User: The target is Hcp, the type VI secretion system tube protein from Methylocystis sp.

Target sequence: MALDIFLKLGDIKGESTDAGHGGEIDVLSWDWGVEQGVAAIAGGGGGTAGKPKLRNLRFAHHIDAASPFLMQACASGKHPKDAVMTVRRPGAQGIDVIAVRLSGVTVASVNAEVNGANGELFETVTLSFSKINFDYTPTTKEGDAGAPLPFAFSV

Starting minibinder: GHVRIFVFKGDDEAFFERIDRRLERVKKRLLERFRAAGDEDAEVELKRIEISGDSSAVRMYALRSDSSEAYLSDEESAELFRELLRN

Computed backbone of the complex, before any changes:
Amino acid sequence: MALDIFLKLGDIKGESTDAGHGGEIDVLSWDWGVEQGVAAIAGGGGGTAGKPKLRNLRFAHHIDAASPFLMQACASGKHPKDAVMTVRRPGAQGIDVIAVRLSGVTVASVNAEVNGANGELFETVTLSFSKINFDYTPTTKEGDAGAPLPFAFSV
Amino acid sequence: GHVRIFVFKGDDEAFFERIDRRLERVKKRLLERFRAAGDEDAEVELKRIEISGDSSAVRMYALRSDSSEAYLSDEESAELFRELLRN
Repeated sequence: MALDIFLKLGDIKGESTDAGHGGEIDVLSWDWGVEQGVAAIAGGGGGTAGKPKLRNLRFAHHIDAASPFLMQACASGKHPKDAVMTVRRPGAQGIDVIAVRLSGVTVASVNAEVNGANGELFETVTLSFSKINFDYTPTTKEGDAGAPLPFAFSV
Repeated sequence: GHVRIFVFKGDDEAFFERIDRRLERVKKRLLERFRAAGDEDAEVELKRIEISGDSSAVRMYALRSDSSEAYLSDEESAELFRELLRN
């Protein structure tokens, strides 16, 4: 069956009917990047070695039940704190192939957009965070979950 | 160096063909930017990463660069993301 993408964003509820991710936000797409930079600090002691710069995570979804609460979180400063972005096989015993866990989450921006070809409304949402864990679970030749491959960064 | 991961859920092959074309244009623009900034040896690689065997509804891409030149700002990255999704 086809893969789906879900976001659990604190207590903000979307409209997912997935057996394992009910009430989460149905996600259309997301991106995230890491850029290595060198921080140069002016002064007599030389520079401090720079940490990798973690870009915010952005996602798109159709406007749904979550939309007013995303806007409220962004405008009011009451942020969801934690988030889990999942790419998963559907079904009650489906496999989460990708799990991205964010800590220290704030909703940094919400922008409404219109898909020009079909007139559907979607939003792009930017999440800032202080920590990200990325897990990829490869699938065996038989289609079962393999061992997860963890990856973690802190900002 | 830079790595940017994109994940898209699509309804049909036409959507993914559009995403493919747009990401290739991004790759070319980055390469042109790096060369204009003097990094003649810069390389930019766009790869589609297989997530799950025979899935056709979700595709993952990695855009990787070995150059320290021409970083995408947060604002540029956000606009790129929106442009990828608009028709």

Model: All the structures and binding effects discussed here come from prediction rather than measurement.

User: What does the binder mutation R86K do?

Model: Predicted affinity is essentially unchanged, so the starting sequence remains the working design. Lysine keeps this loop position's salt bridge to target E113, suggesting that either positive side chain serves. Its added contact with target F122 brings no evident benefit.

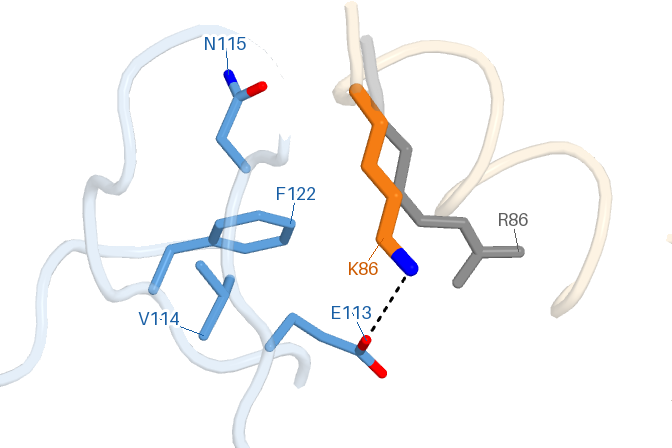
R86K near target E113 and F122, with the old side chain gray, the new one orange and target residues blue. Dashes in these pictures mark polar contacts in a single prediction; the text goes by what most predictions agree on, which may be fewer bonds.

User: What about D74E and S77A in the binder's second helix?

Model: The design scores about the same, and neither mutation is kept. D74 forms a salt bridge with target R55, while the longer glutamate also reaches target R58. Position 77 only grazes the target either way. Packing lost elsewhere, against target E35, I98 and T124, may offset the new bridge.

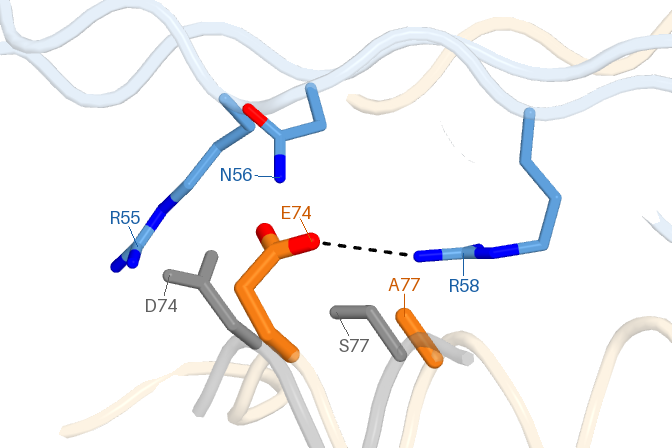
D74E and S77A with target R55, N56 and R58.

User: And D74E paired with A62R?

Model: This pair is predicted to strengthen binding, and both enter the working design. E74 again bridges to target R55 and R58, and now also rests against target N56. Position 62, in the third strand, has no stable target contact before or after. Glutamate between two arginines is a plausible source of the gain, but the previous design gains nothing with it, so the credit is uncertain.

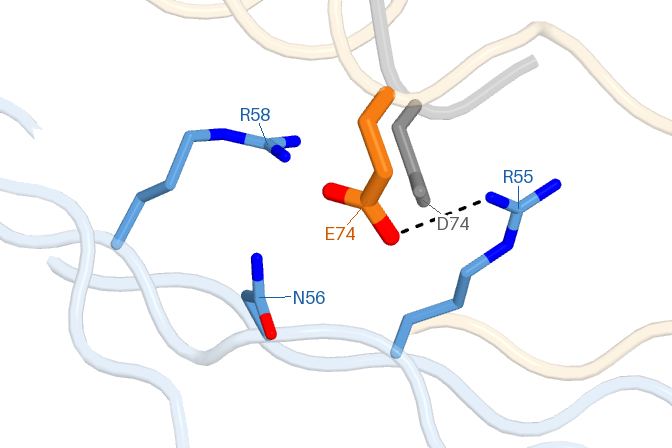
D74E beside target R55, N56 and R58.

User: How do V58P, E74I and R82E fare?

Model: Predicted affinity decreases sharply, and the mutations are dropped. The binder cannot be placed reliably, so only the old contacts offer clues. Proline may disrupt the strand where V58 meets target L3 and I5, isoleucine cannot form E74's salt bridges, and R82E puts a negative charge where arginine pairs with target E113.

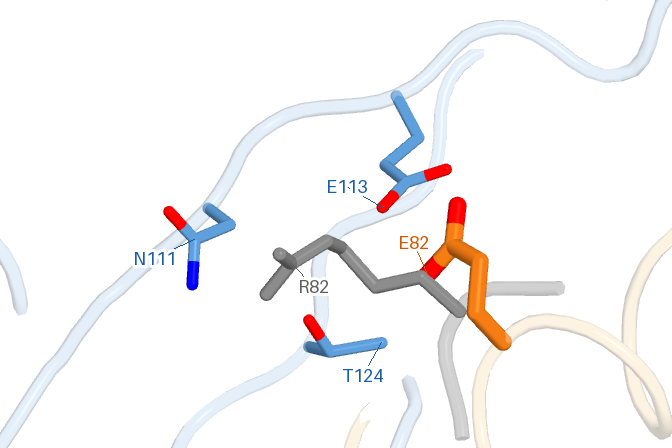
R82E with target N111, E113 and T124.

User: What happens with M60V, F81K and N87I?

Model: The design is far inferior by the score. In the second helix, F81 covers a broad target patch including W30, F59, A60 and T124, whereas lysine offers just a salt bridge to target D31. N87I gives up a hydrogen bond to target N115, and the bridges to target E113 disappear. V60 gains packing against target I98, apparently too little to compensate.

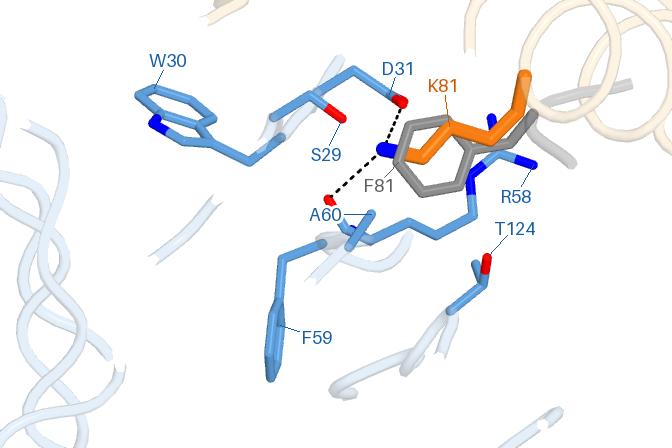
F81K with target W30, D31, F59, A60 and T124.

User: What about V3L, A57V and S68A?

Model: They are predicted to weaken binding and are set aside. Position 3 keeps its backbone hydrogen bond to target V34, and V57 sits more closely against target A2, but S68A removes a loop contact with target V38. That loss may matter, though no mutation is isolated here.

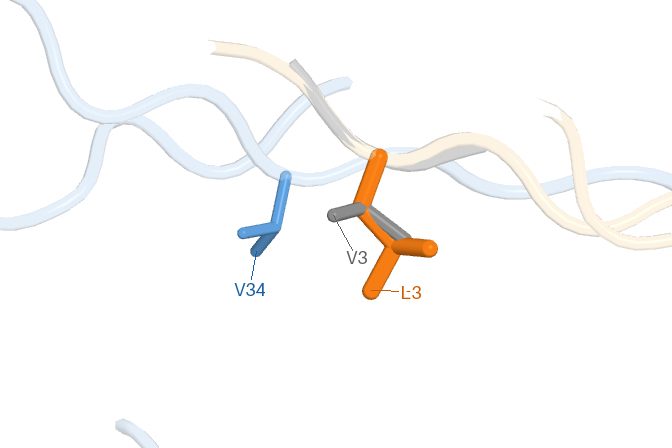
V3L next to target V34.

User: And V7W with S68N?

Model: Predicted affinity decreases greatly. V7, in the first strand, lies against target W30 and bonds to its backbone. Tryptophan preserves both interactions and reaches target V87 and I98, while N68 still touches target V38. The contacts alone don't explain the drop, though the large ring may crowd the site.

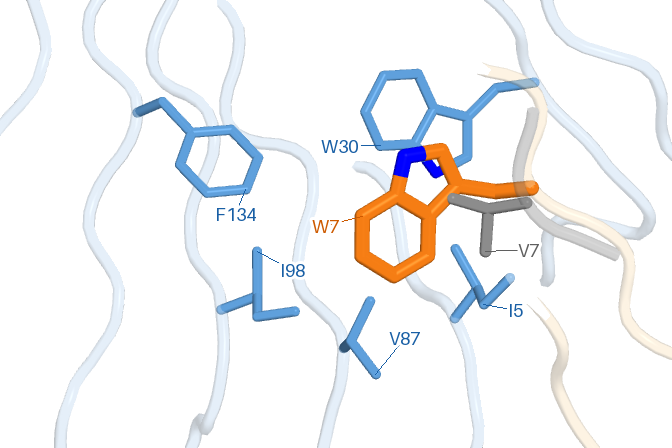
V7W among target W30, V87 and I98.

User: What does S56N do alone?

Model: It leaves predicted binding about level and is not adopted. Neither side chain at this loop position engages the target steadily. New contacts elsewhere, with target E35 and W30, make no evident difference.

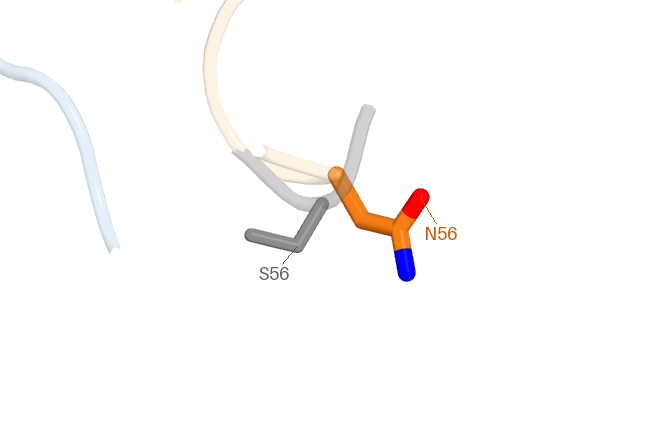
S56N, with no target residue near enough to draw.

User: How about V7F and E74Q?

Model: Together they are predicted to diminish binding severely. Like tryptophan, F7 extends to target V87 and I98 and may be too bulky. Neutral Q74 also loses the salt bridges to target R55 and R58, so either mutation could be responsible.

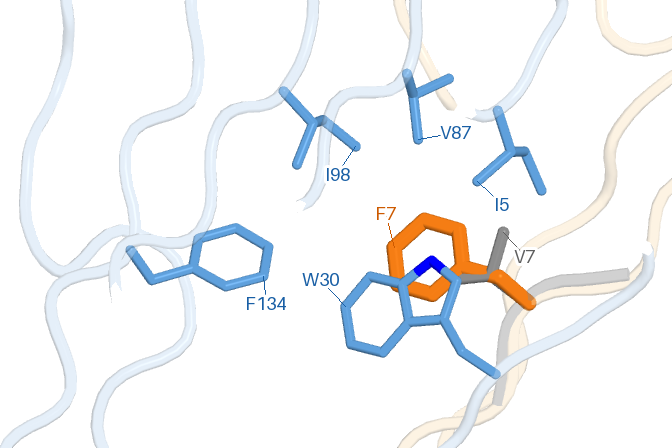
V7F among target W30, V87 and I98.

User: What if R86 becomes leucine, R86L?

Model: The result is inferior by the score, so R86 stays. Leucine touches target F122 but cannot pair with target E113. Lysine makes both contacts without penalty, which points to the positive charge as the useful feature.

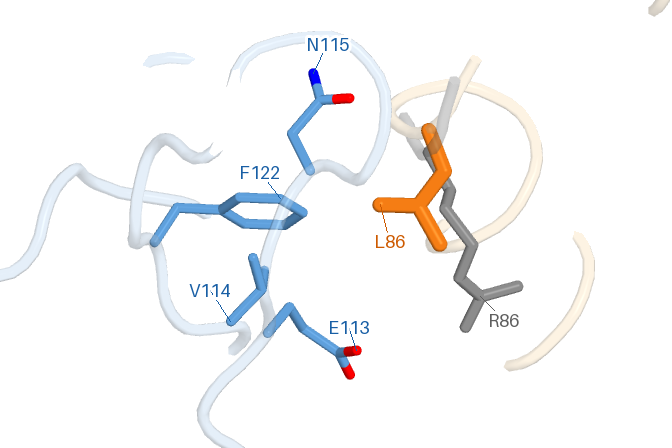
R86L near target E113 and F122.

User: What do L72S, A78F and F81L do?

Model: This combination is predicted to weaken binding. Of the patch under F81, the smaller leucine retains only target T124. L72S loses a backbone hydrogen bond to target R55, and E74's bridge to that arginine goes too. F78 leans more fully on target R58 than alanine does, without rescuing the design.

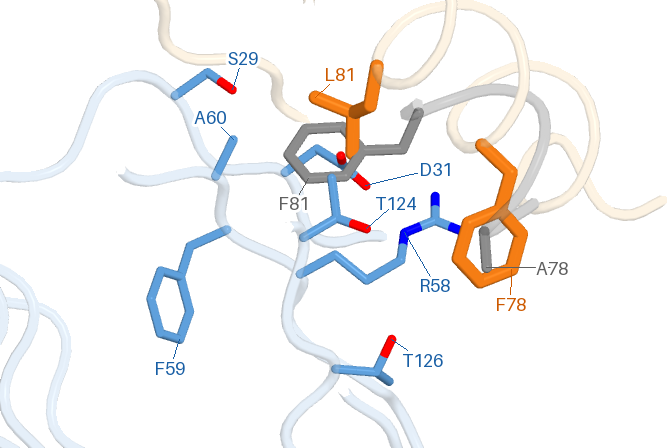
F81L and A78F with target R58, F59, A60 and T124.

User: And F8Y, V58Y and F81H?

Model: Predicted affinity decreases steeply, and no dependable bound arrangement emerges. All three original residues supply packing: F8 against target S29, V58 against target L3 and I5, and F81 across its patch. Extra bulk at 58 or polarity at 81 could be at fault, but that is conjecture.

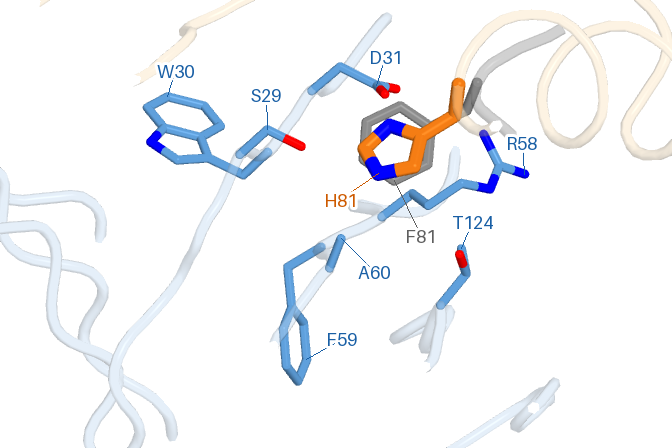
F81H with target W30, D31, F59, A60 and T124.

User: What comes of R4H, S56N and M60L?

Model: They are predicted to boost binding, and all three join the working design. In the first strand, R4 forms a salt bridge with target D31 but sits near the positive target residues R55 and R58. Histidine, mostly neutral, hydrogen-bonds to D31 and probably eases that repulsion. Binder E74 and S77 also gain hydrogen bonds to target N56 and R55, respectively. Binder N56 and L60 make little or no contact, so R4H is the likeliest contributor, though it is not tested alone.

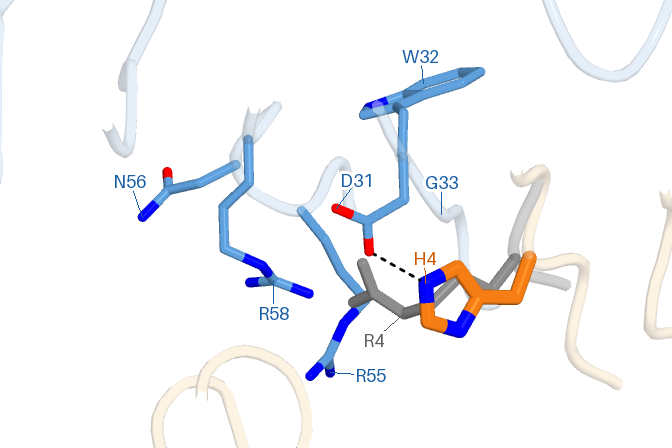
R4H with target D31, R55 and R58.

User: How do F8H and A78Q compare with that?

Model: The design is inferior by the score and is not kept. H8 stays against target S29 and adds a hydrogen bond to it, while Q78 contacts target R58 as alanine does. These contacts give no clear reason for the decline.

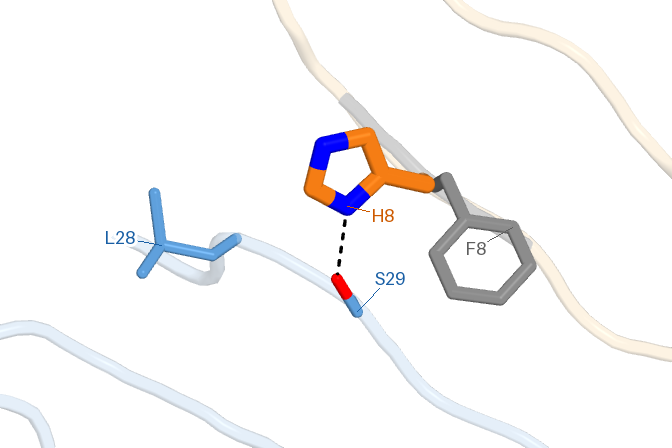
F8H beside target L28 and S29.

User: What about A78F by itself?

Model: It is predicted to weaken binding greatly. The ring keeps alanine's contact with target R58 and reaches target N111, but E74 loses its hydrogen bond to the backbone of target N56. A small residue may let this helix settle better, consistent with both other designs that enlarge position 78.

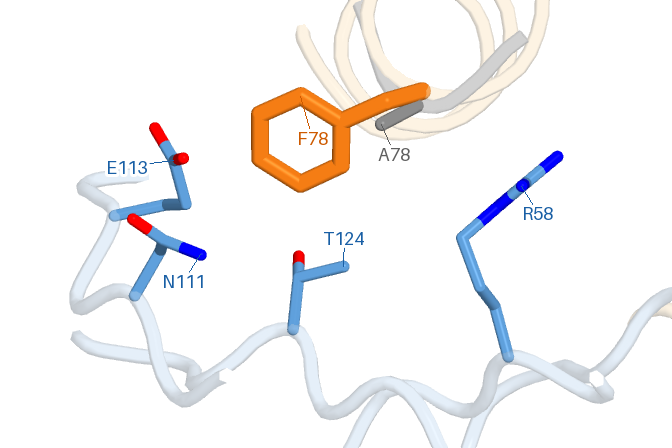
A78F with target R58 and N111.

User: And I5L in the binder's first strand?

Model: Predicted affinity increases, and the working design takes on L5. The backbone hydrogen bond to target W32 persists, while side-chain packing shifts from target F153 to F134. Binder D54 also gains a salt bridge to target R89. As the two side chains are equal in size, leucine's shape probably suits this aromatic surface better.

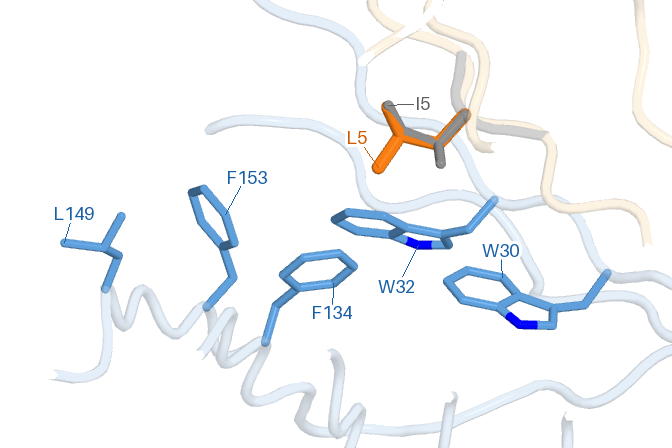
I5L among target W32, F134 and F153.

User: What happens with G1H, L5W and E74N?

Model: They are predicted to diminish binding and are dropped. Positions 1 and 5 keep their backbone bonds to target Q36 and W32, and tryptophan adds contact with target Y136. N74 still bonds to target N56 but lacks the charge to bridge to target R55 and R58, and D54's bridge to target R89 also goes. The lost charge pairs may outweigh the added packing.

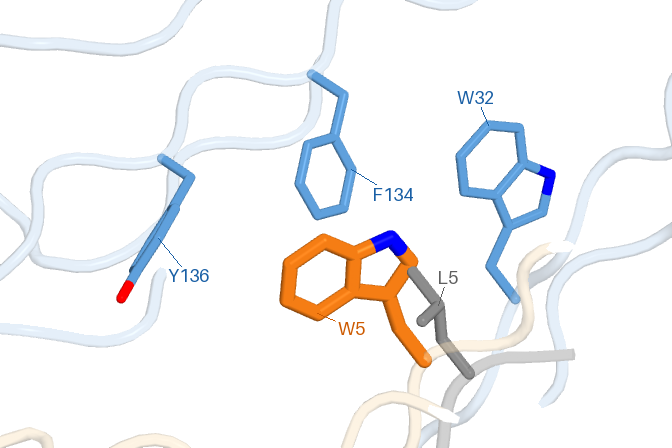
L5W with target W32, F134 and Y136.

User: What does F81P do?

Model: Predicted affinity decreases sharply, so F81 stays. Proline touches only target R58 and T124 out of the ring's broad patch, and E74 loses its hold on target N56 and R58. Proline probably both uncovers the patch and distorts the helix.

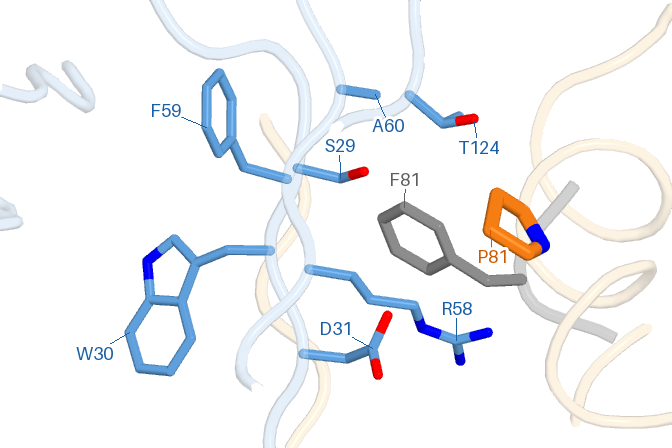
F81P with target W30, R58, F59, A60 and T124.

User: Which design is best overall?

Model: The working design carrying R4H, I5L, S56N, M60L, A62R and D74E is far superior to the start by the score, and its interface is predicted with confidence.

Final sequence: GHVHLFVFKGDDEAFFERIDRRLERVKKRLLERFRAAGDEDAEVELKRIEISGDSNAVRLYRLRSDSSEAYLSEEESAELFRELLRN

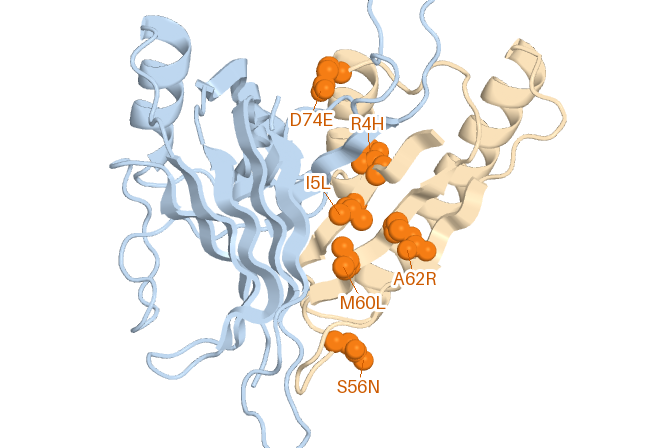
The final complex, with the target pale blue, the binder pale orange and side chains that differ from the start as orange spheres.

User: What does this target want from a binder?

Model: The predictions favor a first strand whose positions 1, 3, 5, 7 and 9 pair with the target backbone from Q36 to L28. Along it, they prefer leucine at 5 against target F134, compact valine at 7 against target W30, and probably a neutral hydrogen-bonding residue at 4 beside target D31. Hydrophobic I51 and V58 add packing around target L3.

In the second helix and the loop after it, they favor glutamate at 74 for target R55 and R58, alanine at 78, phenylalanine at 81 for the broad patch, and positive side chains at 82 and 86 for target E113.

The single mutations argue against a large ring at 78, proline at 81 and loss of charge at 86. Less directly, the combined ones argue against aromatics at 7, uncharged residues at 74, proline or tyrosine at 58, and other replacements for F81. Larger side chains often touch more of this target without improving predicted binding.